The target is non-specific lipid-transfer protein-like 1 from Caenorhabditis elegans. The site combines exposed strands, bearing lysines and other polar side chains, with neighbouring helices that offer a largely hydrophobic surface.

Target sequence: MAFKSDVIFEEIKERIATDKEMVKKVGTSFRMTIAGADGKTKVWTIDAKSDTPYVGDDSSRPVEIEINIKDSDFIAIAAGKMKPDQAFMQGKMKLKGNIAKAMKLRTILDPKMLKAKL

The binder is a nanobody (VHH) with this starting sequence: QVQLQESGGGLVQPGGSLRLSCAASGFTFSDDFMYWVRQAPEKGLEWVSTILPDGITIYYKDSVKGRFTVSRDNAKNTLYLQMNSLKPEDAAQYYCAKNLSVDLFSRGTKVYVKYRGQGTQVTVSS

Residues are numbered sequentially along each chain, without an antibody numbering scheme. All structures and binding outcomes here are computed predictions rather than measurements.

At the start, the binder's CDR3 loop forms backbone hydrogen bonds with target Leu95, Gly97 and Ile99, while CDR1, CDR2 and framework Trp47 meet the helices. Each step mutates the parent sequence, meaning the best design so far, and is compared with it.

Q: What does Tyr59Val in the binder's CDR2 do?

A: Predicted binding is about the same, so the parent sequence stays. Valine still rests against target Asp85 and Met89 but cannot make tyrosine's hydrogen bond to Asp85. Binder Asp103 also loses its salt bridge to target Lys96. New contacts, including binder Tyr35 against target Ile99, may compensate.

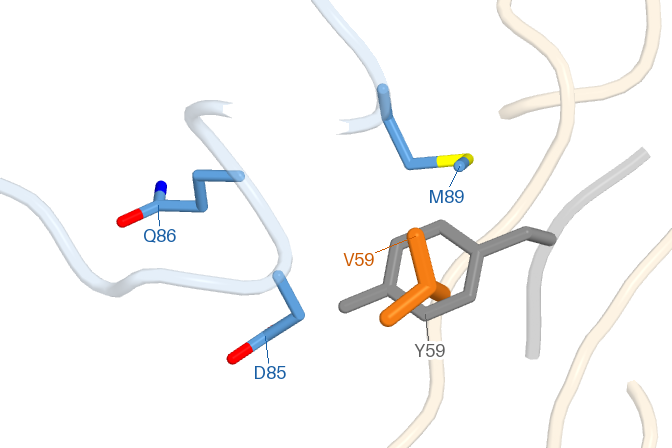
Tyr59Val beside target Asp85, Gln86 and Met89, with the old side chain gray, the new one orange and target residues blue. Each close-up shows one of several predicted models, with close polar atoms joined by dashes; the text counts only contacts that most of the models share.

Q: How does Phe105Thr in CDR3 fare?

A: It is an equally good predicted binder, or nearly so, and is not kept. Phenylalanine spreads across target Glu66 to Asn68 and Lys94 to Lys96, whereas threonine reaches only Asn68, Lys94 and Leu95. The ring's full coverage appears dispensable.

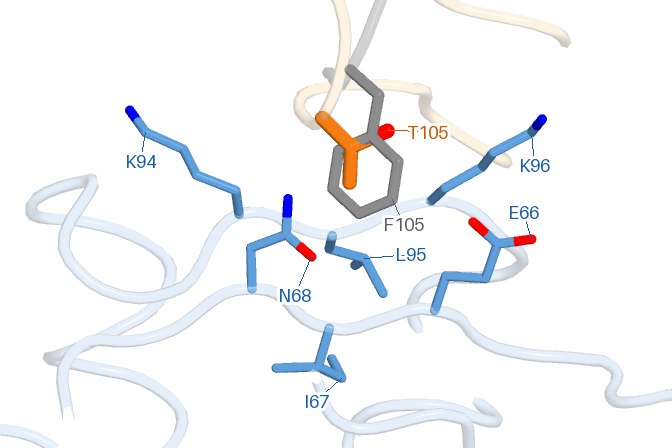
Phe105Thr against target Glu66 to Asn68 and Lys94 to Lys96.

Q: What happens with Phe33Ile in CDR1 and Leu100Met in CDR3?

A: The model sees little difference in binding, and neither is adopted. Isoleucine touches target Ala100 but falls short of Met103, which the ring reaches. Binder Met100 loses leucine's packing on target Ile99, keeps the backbone hydrogen bond there and adds one to Asn98.

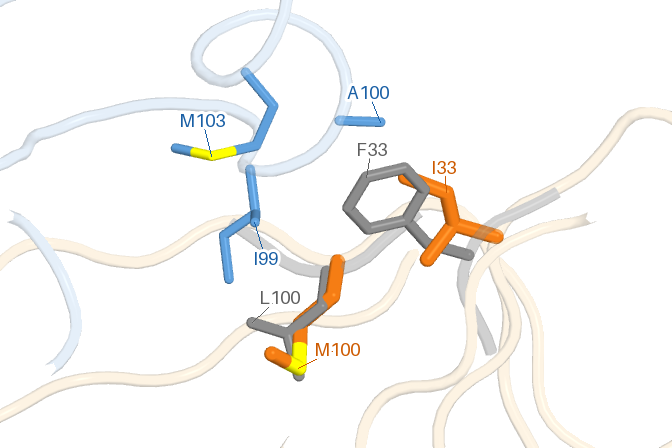
Phe33Ile and Leu100Met near target Ile99, Ala100 and Met103.

Q: And Tyr35Ile in CDR1 together with Phe105Leu in CDR3?

A: This pair is predicted to bind more weakly and is dropped. Leucine covers most of phenylalanine's patch, missing target Ile67. Tyrosine grazes target Ile99 and Ala100, while isoleucine makes no lasting contact, and binder Phe33 slips off Ala100. Since position 105 tolerates threonine, Tyr35 may help support the loops, but its role is not isolated.

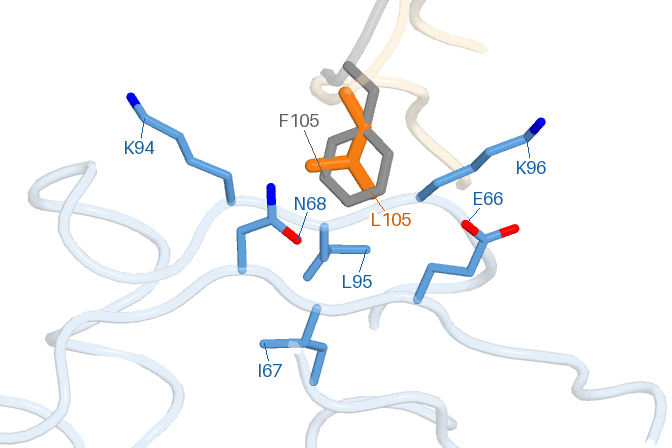
Phe105Leu against target Glu66 to Asn68 and Lys94 to Lys96.

Q: What does Phe33Met in CDR1 do alone?

A: Modelled binding is essentially unchanged, and the parent sequence stands. Like isoleucine, methionine holds target Ala100 and gives up Met103, suggesting that this position does not need an aromatic ring.

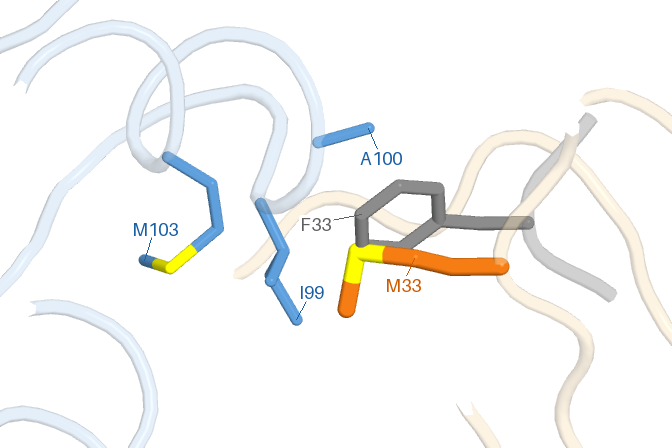
Phe33Met near target Ile99, Ala100 and Met103.

Q: What follows from Asp103Phe and Phe105Lys, both in CDR3?

A: The design is less likely to bind, by the model, and is set aside. Binder Phe103 still lies against target Lys96 but cannot form aspartate's salt bridge. Binder Lys105 leaves the strand surface, perhaps repelled by the target's lysines, and the backbone hydrogen bond from binder Leu104 to target Leu95 disappears. Either mutation could be responsible.

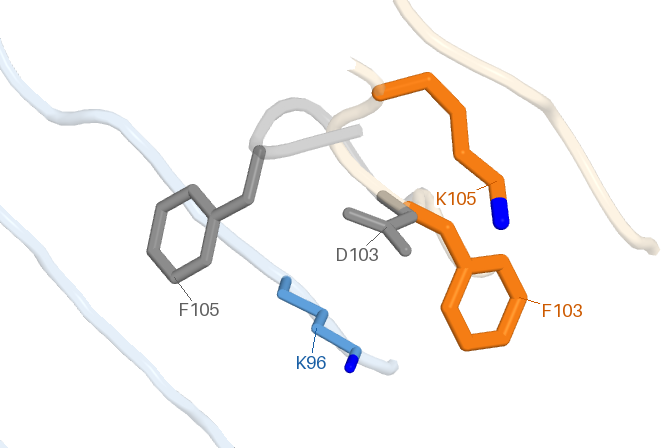
Asp103Phe and Phe105Lys near target Lys96, with the old binder laid onto the new pose.

Q: How about Asn99Asp and Leu104Gln in CDR3?

A: The result is predicted to bind more tightly and becomes the parent sequence. Glutamine trades leucine's contact with target Phe88 for one with Lys94. It keeps the backbone pairing with target Leu95, and its amide adds a hydrogen bond to that backbone, which leucine's side chain cannot do. Binder residue 99 only brushes target Asn98 before and after, though a negative charge may suit this lysine-bearing site. The gain belongs to the pair.

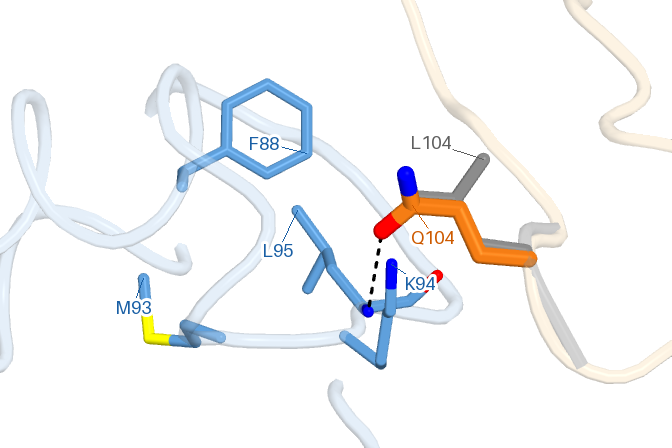
Leu104Gln among target Phe88, Met93, Lys94 and Leu95.

Q: What is the effect of Thr57Asn in CDR2?

A: It gives a poorer predicted binder and is discarded. Both side chains merely skim target Asp85, so the cause may be indirect. Despite some new packing nearby, binder Trp47 loses target Met89, and binder Tyr59 loses its hydrogen bond to Asp85.

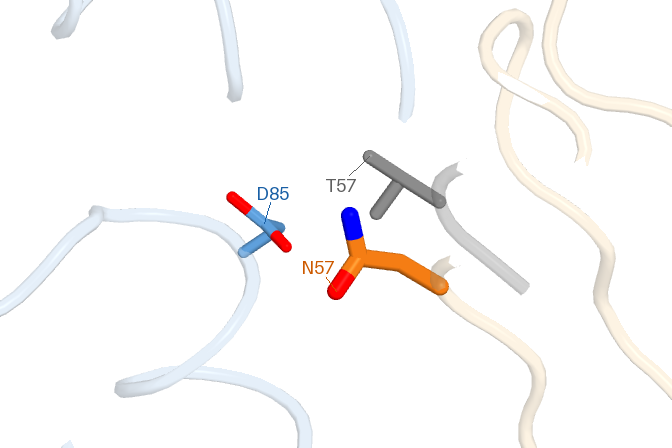
Thr57Asn beside target Asp85.

Q: What does Leu100Met in CDR3 do on its own?

A: The design is slightly more likely to bind, by the model, so the mutation joins the parent sequence. Both residues lean on target Ile99 and hydrogen-bond to it through the backbone. The contacts do not explain the small gain.

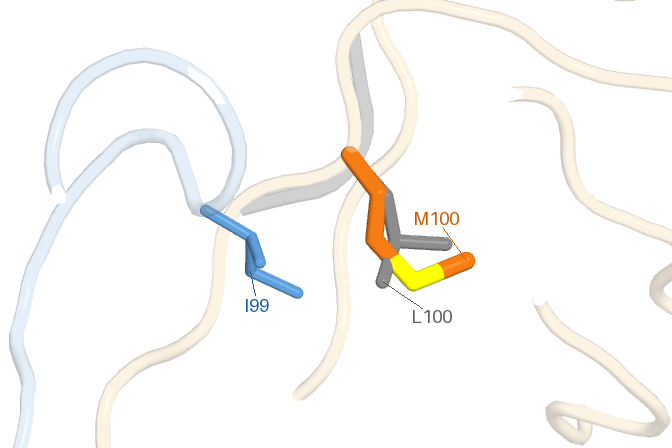
Leu100Met beside target Ile99.

Q: What comes of Asp99Asn with Met100Phe in CDR3?

A: Predicted binding is far weaker, and both are rejected. The mutated residues keep their contacts, faint with target Asn98 and closer with Ile99. However, neighbouring binder Ser101 loses its contact with target Gly97 and its hydrogen bond to the Asn98 backbone. The rigid ring, the lost charge or both may distort the loop.

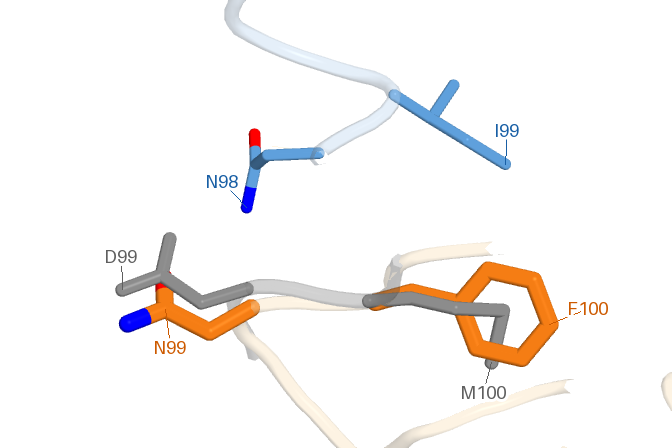
Asp99Asn and Met100Phe near target Asn98 and Ile99.

Q: How does the charge reversal Arg107Glu in CDR3 fare?

A: The model rates binding about the same, and the parent sequence keeps arginine. Neither side chain stays in contact with the target, which probably explains why charge matters little here.

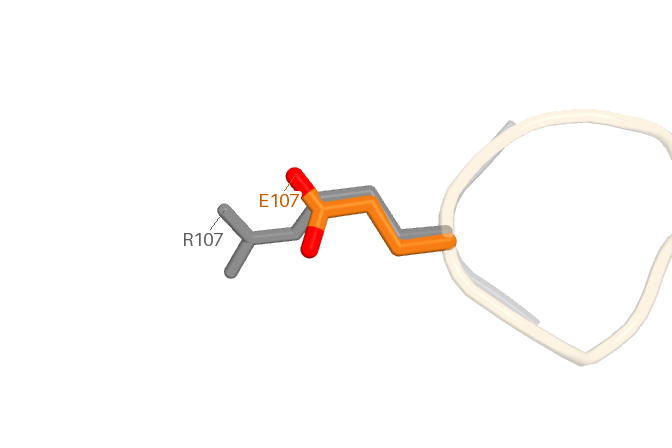
Arg107Glu, with no target residue close enough to draw.

Q: What if Phe33Met in CDR1 is paired with Asp99Asn in CDR3?

A: This is a poorer predicted binder and is not carried forward. Methionine retains target Ala100 and Met103 and adds Ile99, while binder residue 99 still grazes target Asn98. Binder Ser101 again lets go of target Gly97 and Asn98. Both designs that restore asparagine share this loss, hinting that Asp99 helps shape the loop.

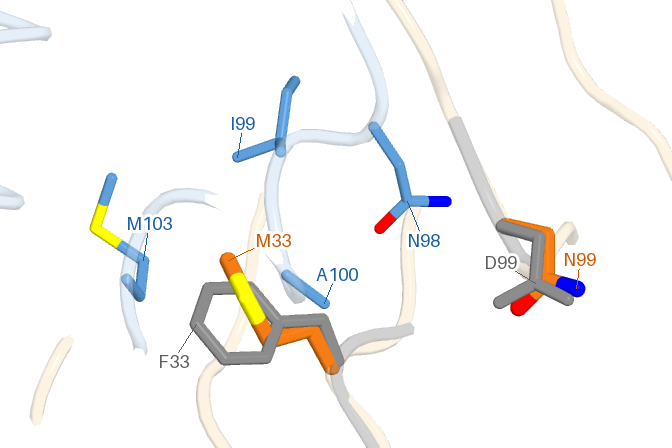
Phe33Met and Asp99Asn near target Asn98, Ile99, Ala100 and Met103.

Q: What happens when CDR3 neighbours swap through Ser101Val and Val102Ser?

A: The swap is predicted to bind more weakly, so the parent sequence stays. Binder Val101 lacks the hydroxyl that bonds to the target's Asn98 backbone. Binder Ser102 keeps target Gly97 and Ile99 but loses valine's hydrophobic contacts with Phe88 and Leu95. The salt bridge to target Lys96 also goes. Each side chain seems ill suited to the other's place.

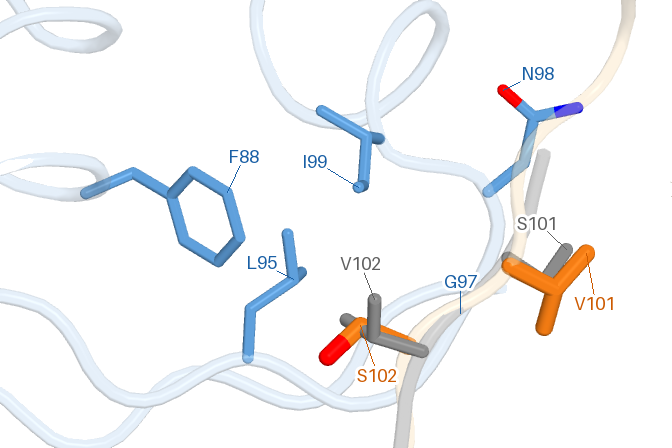
Ser101Val and Val102Ser among target Phe88, Leu95, Gly97, Asn98 and Ile99.

Q: How do Phe33Met in CDR1 and Leu52Phe in CDR2 fare together?

A: They make a slightly better predicted binder, and both enter the parent sequence. Binder Leu52 hardly reaches target Asp85, whereas the larger phenylalanine settles against Asp85 and Met103. Binder Met33 keeps target Ala100 and releases Met103, so the new ring appears to take over that contact. Leu52Phe is not tested alone.

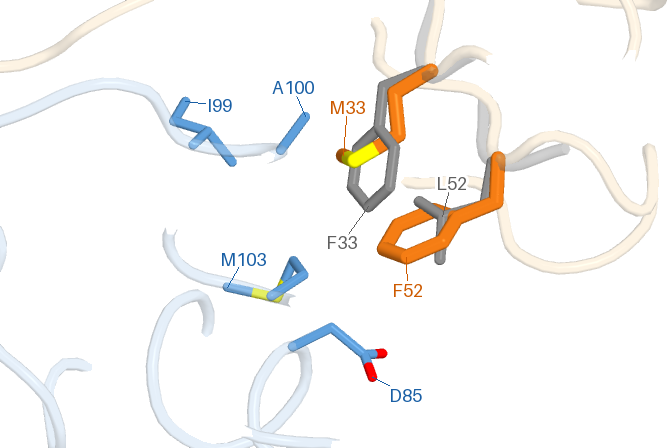
Phe33Met and Leu52Phe near target Asp85, Ile99, Ala100 and Met103.

Q: What do Ser101Asn and Gln104Trp do in CDR3?

A: By the model, the design is far less likely to bind, and neither is kept. Asparagine preserves the hydrogen bond to target Asn98. Tryptophan loses glutamine's side-chain bond to target Leu95 and spreads over the strand patch that binder Phe105 covers in the parent sequence. Phe105 shifts from target Glu66 and Ile67 toward Phe88, and the salt bridge to Lys96 breaks. Tryptophan's broad contact may come at the cost of rearranging the loop, though asparagine could contribute too.

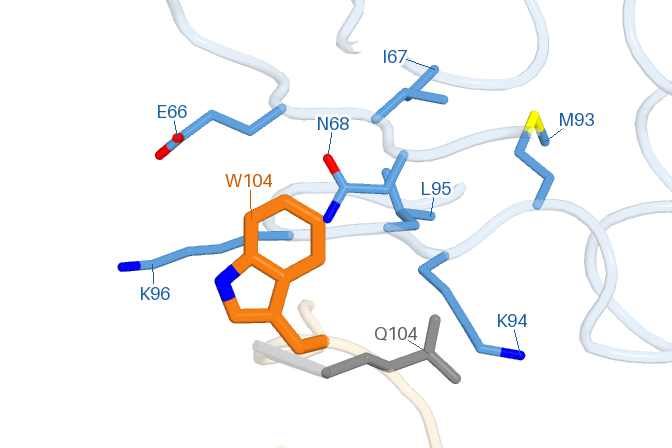
Gln104Trp against target Glu66 to Asn68 and Met93 to Lys96.

The best design overall carries Phe33Met, Leu52Phe, Asn99Asp, Leu100Met and Leu104Gln. It is a far better predicted binder than the start, and its interface is modelled with confidence.

Final sequence: QVQLQESGGGLVQPGGSLRLSCAASGFTFSDDMMYWVRQAPEKGLEWVSTIFPDGITIYYKDSVKGRFTVSRDNAKNTLYLQMNSLKPEDAAQYYCAKDMSVDQFSRGTKVYVKYRGQGTQVTVSS

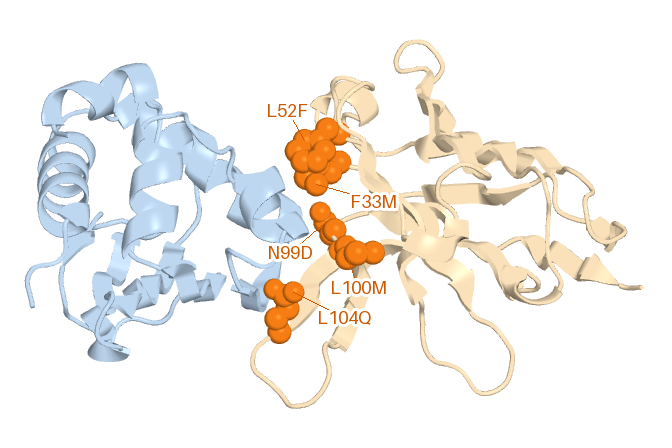
The final complex, with the target pale blue, the binder pale orange and side chains that differ from the start as orange spheres.

Against this target, the predictions favor a CDR3 whose backbone at positions 100, 102 and 104 pairs with target Ile99, Gly97 and Leu95. Along that loop they prefer aspartate at 99, methionine narrowly over leucine at 100, a small hydrogen-bond donor at 101 and a compact hydrophobic residue at 102. They also favor an acid at 103 facing target Lys96, and glutamine at 104 reaching the target's backbone. Much of this evidence comes from paired mutations, so individual roles remain inferences.

On the helices, the favored binder places Trp47 and Tyr59 against target Met89, an aromatic residue at 52 against target Asp85 and Met103, and a hydrophobic residue at 33 against target Ala100. Binder positions 33, 59, 105 and 107 allow some variation. The predictions disfavor asparagine at 57, along with combinations that put bulky rings at 100 or 104, remove the acids at 99 or 103, swap 101 and 102, replace Tyr35 with isoleucine or bring lysine to 105.